Interviewer: The target is the pilus assembly protein PilM from an Acidobacteriota bacterium: MSEPASPPMGRLDAVDVGSKKLTVQTEFFSRPTWRIETKIYLGGALKKVYTEDLAATPEPELQRRVDSFHQEKMDEIVSGLRRLSQ

The starting binder is this nanobody: EVQLVESGGGLVQPGRSLTLSCAASGFSDDPRVDGWYRQAPGKQRELVAAILFGITKYADSVKGRFTISRDNAKNSIYLQMNSLRPEDTALYYCARILFRRGRVRTVWGQGTQVTVSS

This is the structural model for those sequences.
Amino acid sequence: MSEPASPPMGRLDAVDVGSKKLTVQTEFFSRPTWRIETKIYLGGALKKVYTEDLAATPEPELQRRVDSFHQEKMDEIVSGLRRLSQ
Amino acid sequence: EVQLVESGGGLVQPGRSLTLSCAASGFSDDPRVDGWYRQAPGKQRELVAAILFGITKYADSVKGRFTISRDNAKNSIYLQMNSLRPEDTALYYCARILFRRGRVRTVWGQGTQVTVSS
């Protein structure tokens, strides 16, 4: 797919886990298709990539979908870390 | 639908080692906690070990003796049990805890019996 006229900005957040950081990086990609990738790092090592297809998403909604996907993953990760402590 | 199947249980002597395996089937892309739980006769089910993105948690009674690990390529979770004691005797369950939009869903395996006896 071609590049959108206003590509959405990505998101980056971190959660401290002991002496390491768990980093959540969300980026938009236009090729080969419009999609989001959210990458989870622990201490700088890549642990997981989540992907959402945005090919059917209207261009004005791209930023909102990137933000909501990122926040959804953040919320799920925080819940998982809380459960791990129990 | 995610399904979990444990294997590797058995009868072993104190001080010996045993490896439990948990094969997961079905697709899941949600963030998740994988873990091992155990239930001894007359007791409540308790956490043994859990793992999330390589971050681990252990029950105090098994620290230094048990190791949880995860192989994403094989969609499998393992519990290495060393220096086994009679008090480790229990039915061991693999569990996968899924977190999605504030909801928690737990998938359990059928359990595999570990018996540590002279």

Designer: Every structure and binding outcome here is computed, not measured.

Interviewer: How does I97N/R101Y affect recognition? In the binder's CDR3 loop, I97 rests against target R83, and R101 forms a salt bridge with target E72.

Designer: Predicted recognition is essentially the same, so we keep the starting design. N97 stays against R83 and adds a hydrogen bond, while Y101 only grazes target E76. Either the salt bridge matters little or the new bond offsets its loss.

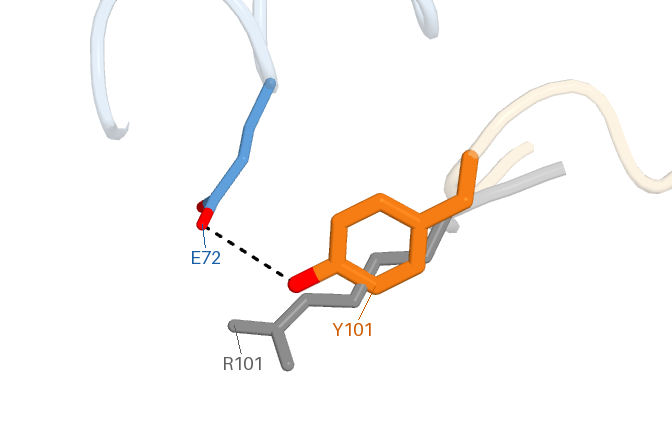
R101Y near target E72, with the old side chain gray, the new one orange and target residues blue. Throughout, dashed lines are the polar contacts of just the one model drawn; the discussion ignores those that don't recur across predictions.

Interviewer: Would skipping P31R/F99L mean missing a better binder? P31 in CDR1 touches target Y50, E76 and I77, and F99 in CDR3 lies along the target helix at E76, S79, G80 and R83.

Designer: No, predicted binding declines sharply. No reliable bound arrangement emerges, so contacts cannot show which change is responsible.

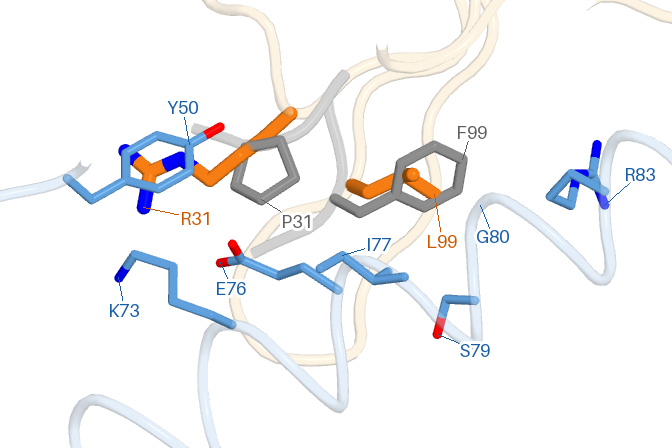
P31R/F99L beside target Y50, E76, I77 and R83.

Interviewer: If we make G54Y, do we lose affinity? This CDR2 glycine just brushes target L42.

Designer: Yes, predicted affinity falls. Y54 settles against target K47, while binder F53 loses that contact. The added ring may disturb its neighbour, or the loop may need glycine's backbone freedom.

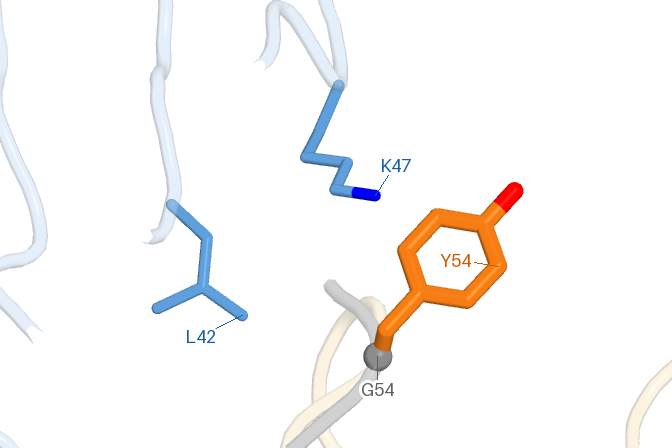
G54Y with target L42 and K47.

Interviewer: Which way does binding move with F53K/F99T? Binder F53 sits among target L22, I40, K47, K48 and I77, while binder F99 covers the helix around G80.

Designer: Far downward in the prediction, with no trustworthy placement. Two aromatic contacts go at once, and lysine probably suits a greasy site bordered by lysines poorly.

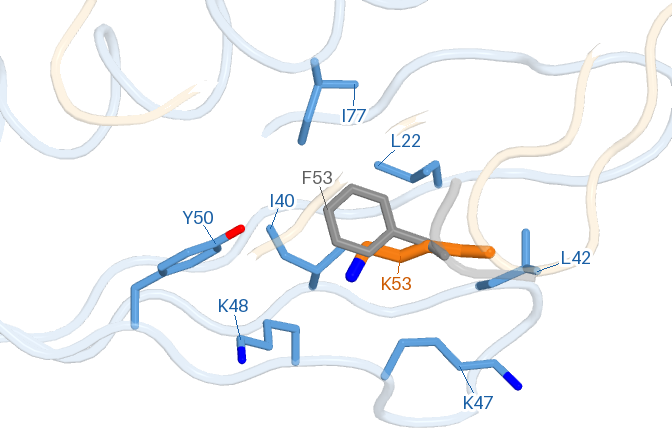
F53K among target L22, I40, K47 and K48.

Interviewer: What does V33K/R101T do to recognition? V33 in CDR1 touches target G80, and binder R101 pairs with target E72.

Designer: Modelled recognition suffers, and the binder's position is uncertain. A lysine near target R83 might be repelled, but this step doesn't isolate it.

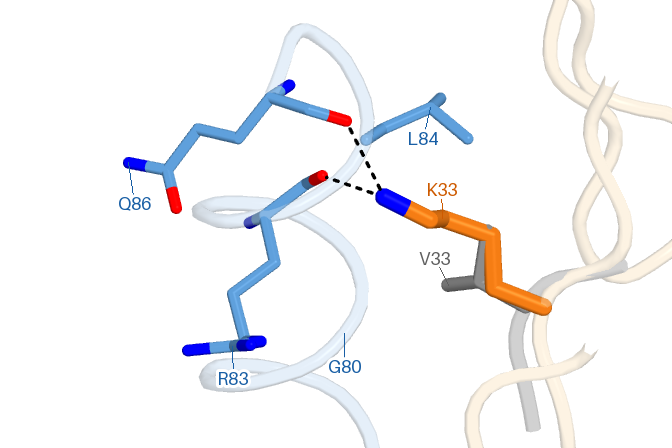
V33K near target G80, R83 and L84.

Interviewer: Would I miss a better binder by leaving out P31Y/L52G? Binder P31 leans on target Y50, E76 and I77, and L52 in CDR2 on target G80 and L81.

Designer: No, expected binding is far weaker, without a dependable structure. Glycine removes a hydrophobic side chain and tyrosine may crowd its site, so either could contribute.

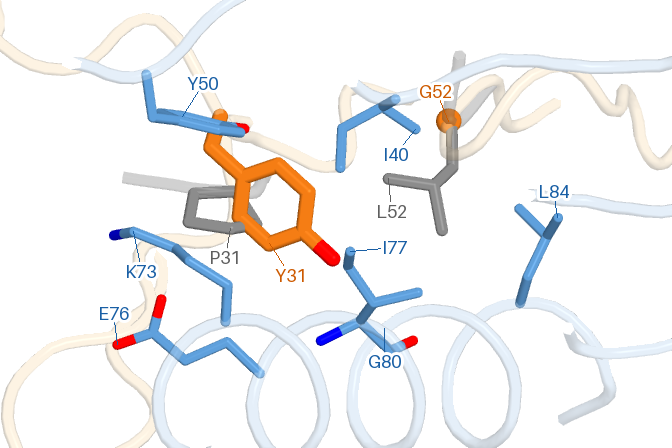
P31Y/L52G laid onto the earlier design's pose, near target Y50, I77 and G80.

Interviewer: Does L52M/F99I cost affinity? Both binder residues meet the target helix, L52 at G80 and L81, and F99 at E76, S79, G80 and R83.

Designer: No, predicted affinity rises, making this the best design so far. M52 keeps leucine's contacts and adds target I77 and L84. I99 retains only E76 and S79, and binder D29 leaves target Y50. Flexible methionine may fit the helix more closely, though neither change is tested alone.

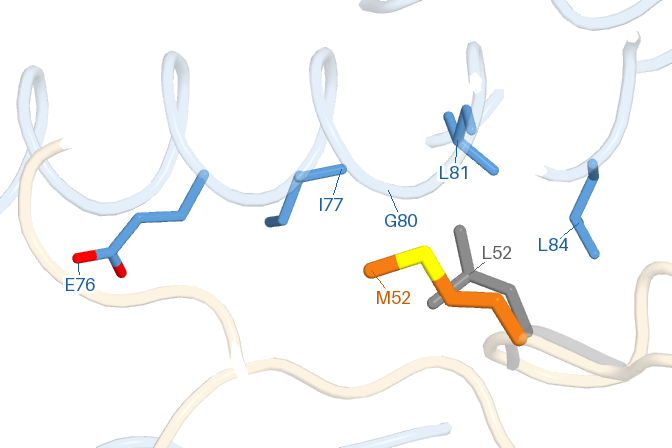
L52M against target I77, G80, L81 and L84.

Interviewer: Building on that, where does D30G take binding? Binder D30 hardly reaches target Y50.

Designer: Nowhere; the prediction stays flat, and we keep D30. Glycine is just as peripheral. Binder R100 gains a salt bridge to target E72, while binder D29 loses its bridge to target K48 and binder M52 loses target L84. These shifts may cancel.

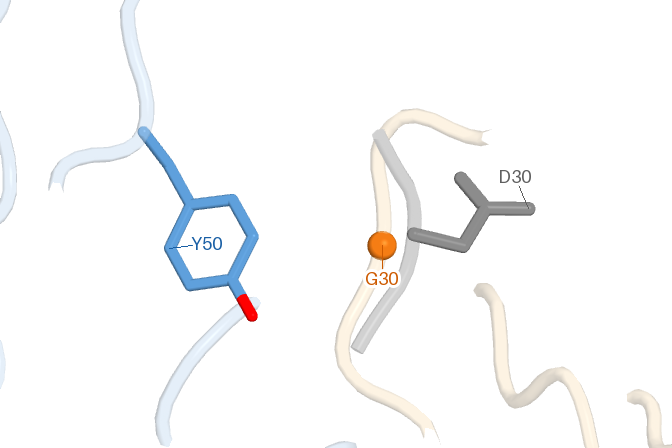
D30G beside target Y50.

Interviewer: Can you help me understand the effect of R32E? Binder R32, in CDR1, sits near another positive charge, target K48.

Designer: Predicted recognition improves, and this becomes the best design so far. E32 only skims target K48 and Y50, and binder D29 loses its salt bridge to K48. Relief of charge repulsion therefore seems a likelier reason than any close new contact.

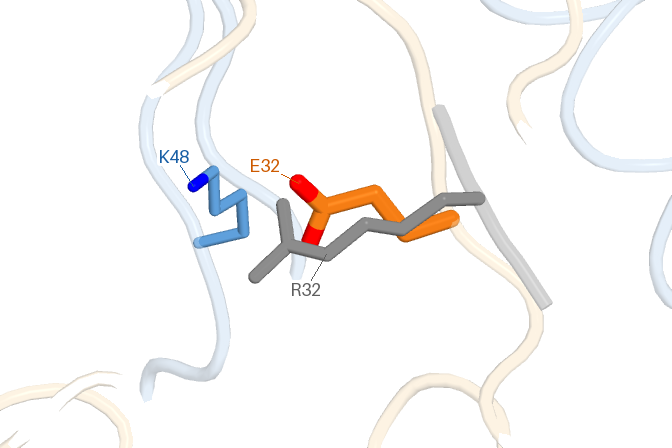
R32E near target K48.

Interviewer: With E32 carried forward, would dropping F53V/G54P overlook a better binder? Binder F53 contacts target L22, I40, K47, K48, Y50 and I77, and binder G54 lightly touches target L42.

Designer: No, computed binding falls steeply, leaving no credible pose. Valine probably underfills the site, and proline may distort the loop.

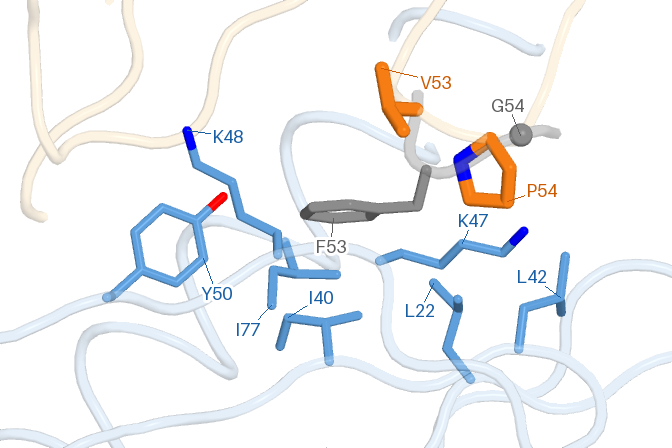
F53V/G54P with target L22, I40, L42 and K47.

Interviewer: Do we lose affinity with P31G/F53D? Binder P31 now meets target Y50, K73, E76 and I77, and F53 occupies that pocket between the target's strands and helix.

Designer: Yes, a large loss is predicted, and the complex is too uncertain to read. Burying aspartate's charge is probably costly, and glycine may loosen CDR1.

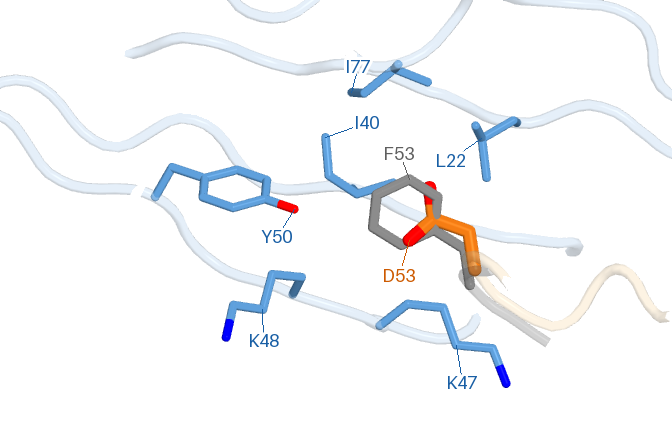
F53D laid onto the earlier design's pose, among target L22, I40, Y50 and I77.

Interviewer: Which direction does binding move with F53N alone, replacing the ring in that same pocket?

Designer: Downward, by prediction. N53 keeps only target L22 and I40. Binder E32 gains a salt bridge to target K48, and binder I55 reaches target K20, but these apparently cannot replace the ring's broad nonpolar contact.

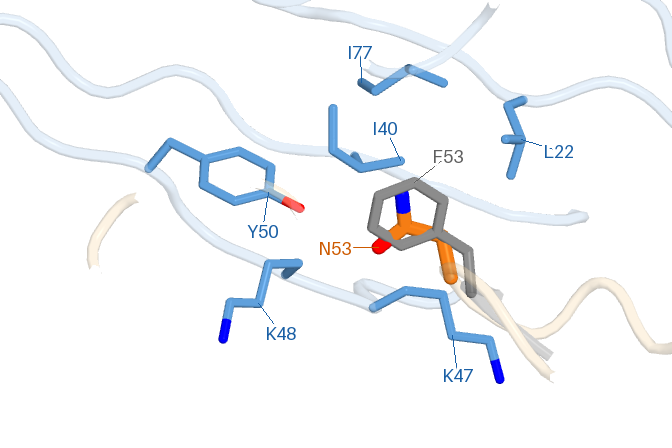
F53N with target L22, I40 and K48.

Interviewer: And how does F53W affect recognition? The binder's phenylalanine spans from target L22 and I40 to Y50 and I77.

Designer: Recognition is predicted to suffer. W53 keeps most contacts but loses L22, while binder K57 gains a hydrogen bond to the backbone of target Q86. With smaller and larger replacements both doing worse, the pocket seems to select for shape too.

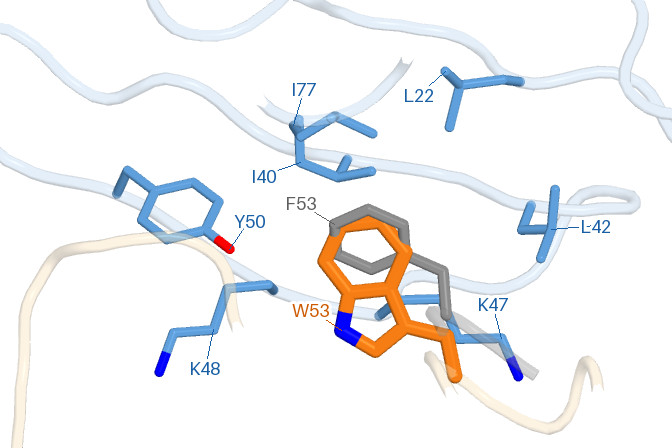
F53W among target L22, I40, Y50 and I77.

Interviewer: Suppose I omit D29E/I55L. Do I miss a better binder? Binder D29 makes a backbone hydrogen bond with target K73, and I55 in CDR2 nestles against target V17, L42 and L84.

Designer: No, modelled binding declines. E29 has no stable partner, and L55 trades L84 for target L22. Charge and hydrophobicity are preserved, so geometry probably matters at one or both positions.

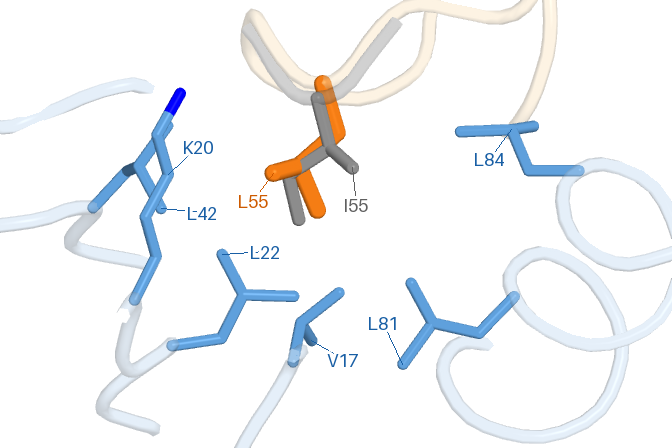
I55L near target V17, L22, L42 and L84.

Interviewer: Is affinity lost with D30V/F53N? Binder D30 grazes target Y50, and F53 fills the target pocket.

Designer: Yes, expected affinity falls. V30 remains marginal, and N53 again holds only target L22 and I40, although binder I55 adds target K20 and L81. Since F53N also loses alone, it is the likely cause.

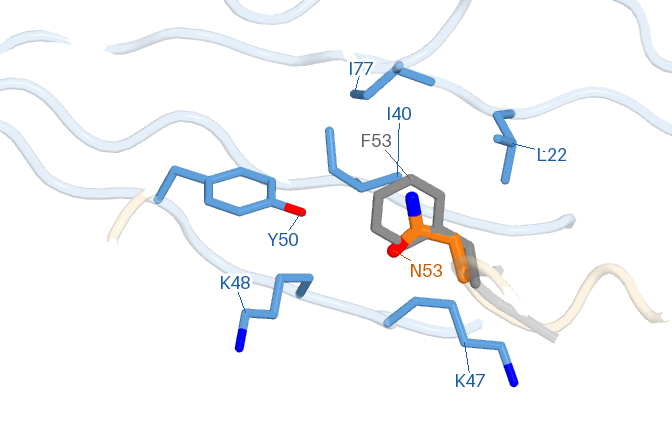
F53N beside target L22, I40, Y50 and I77.

Interviewer: Where does binding go with P31I/V33L? Binder P31 contacts target Y50, K73, E76 and I77, and binder V33 contacts target G80 and L84.

Designer: Upward in the prediction, giving a new best design so far. I31 keeps Y50 and E76, and L33 lies against target R83 and L84. Binder K57 gains hydrogen bonds to the backbone of target S85 and Q86. The pair may seat the binder better at the helix's end, but their contributions cannot be separated.

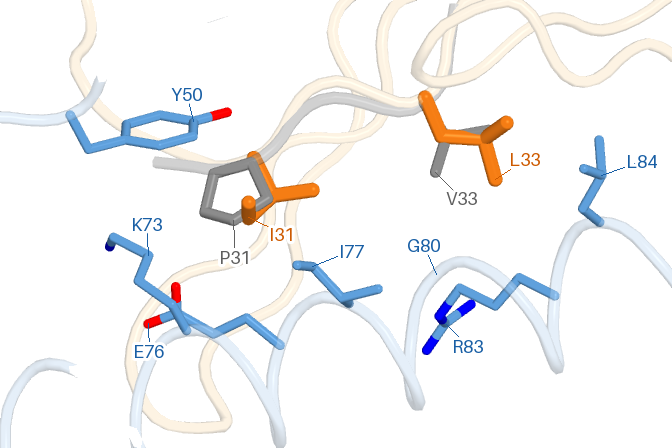
P31I/V33L with target Y50, E76, R83 and L84.

Interviewer: On that design, what does I99F/R101G do to recognition? Binder I99 touches target E76 and S79. Binder R101 has a salt bridge to target E72 and a backbone hydrogen bond with E76.

Designer: Computed recognition looks much the same, so neither change is kept. F99 regains target G80 and R83, while binder V104 loses R83. G101 keeps only the backbone bond. The ring may compensate, or the salt bridge may simply be worth little.

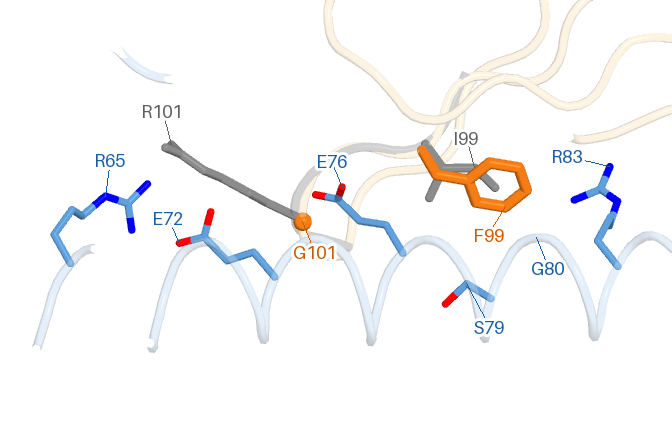
I99F/R101G along target E72, E76, S79, G80 and R83.

Interviewer: Would passing over I97V/R101Q mean missing a better binder? Binder I97 now only brushes target R83, and binder R101 still engages target E72 and E76.

Designer: No, it is predicted to bind about the same, so the best design so far stands. V97 also brushes R83. Q101 hydrogen-bonds to E72 and keeps the backbone bond with E76, suggesting that a positive charge is optional here.

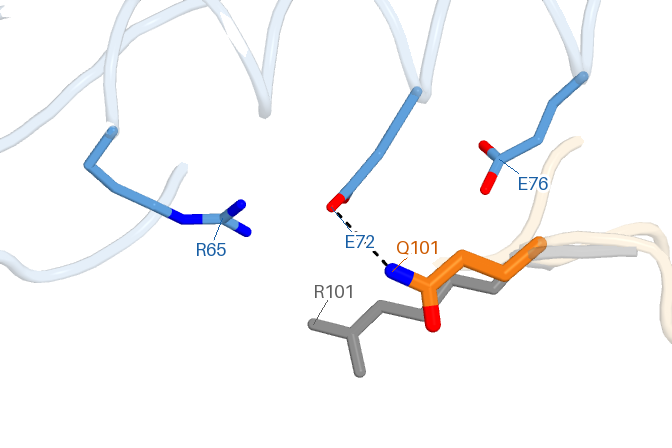
R101Q near target R65, E72 and E76.

Interviewer: If we make F53W in this newer background, do we lose affinity? Binder F53 still touches target L22, I40, K47, K48, Y50 and I77.

Designer: Yes, predicted affinity falls again. This time W53 keeps all those partners, so losing L22 cannot explain both results. Binder I55 loses target L22, and the binder's framework N72 loses its hydrogen bond to the backbone of target K47. The larger ring may nudge its surroundings out of place.

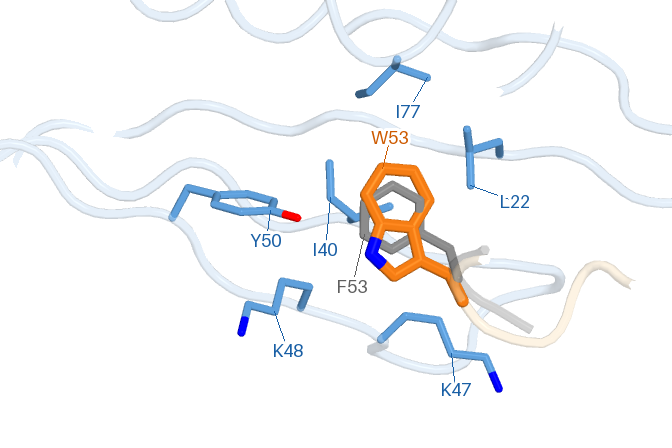
F53W with target L22, I40, K47 and Y50.

Interviewer: Which design comes out best overall?

Designer: The one carrying P31I/R32E/V33L/L52M/F99I. It is predicted to bind far better than the start, with a confidently modelled interface: EVQLVESGGGLVQPGRSLTLSCAASGFSDDIELDGWYRQAPGKQRELVAAIMFGITKYADSVKGRFTISRDNAKNSIYLQMNSLRPEDTALYYCARILIRRGRVRTVWGQGTQVTVSS

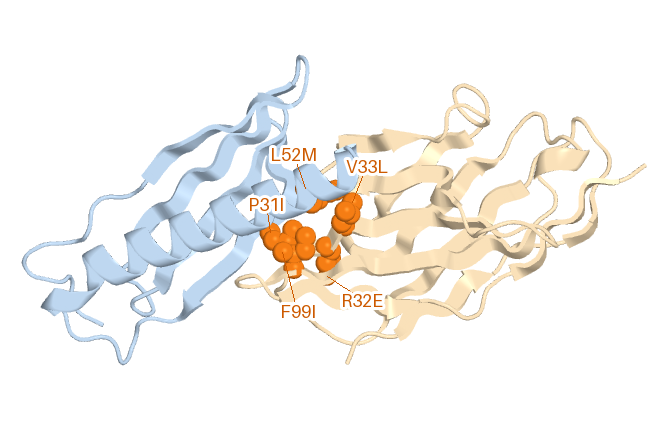
The final complex, with the target pale blue, the binder pale orange and side chains that differ from the start as orange spheres.

Interviewer: So what does this target want from a binder?

Designer: The predictions favor a hydrophobic core in CDR2. That means phenylalanine at binder position 53, between the target's strands and helix, flanked by methionine at 52 against target G80 and L81, glycine at 54, and isoleucine at 55 against target V17, L22, L42 and L84. Binder K57 adds hydrogen bonds to the backbone at the helix's end.

In CDR1, they favor the aliphatic pair I31 and L33, and glutamate over arginine at 32, near target K48. CDR3 looks more forgiving, with isoleucine or phenylalanine at 99 and several residues at 97 and 101 appearing in comparable designs. The predictions argue against replacing binder F53 or adding bulk at 54 and, less certainly because those changes come paired, against stripping the side chain at 52 or placing positive charges at 31 and 33.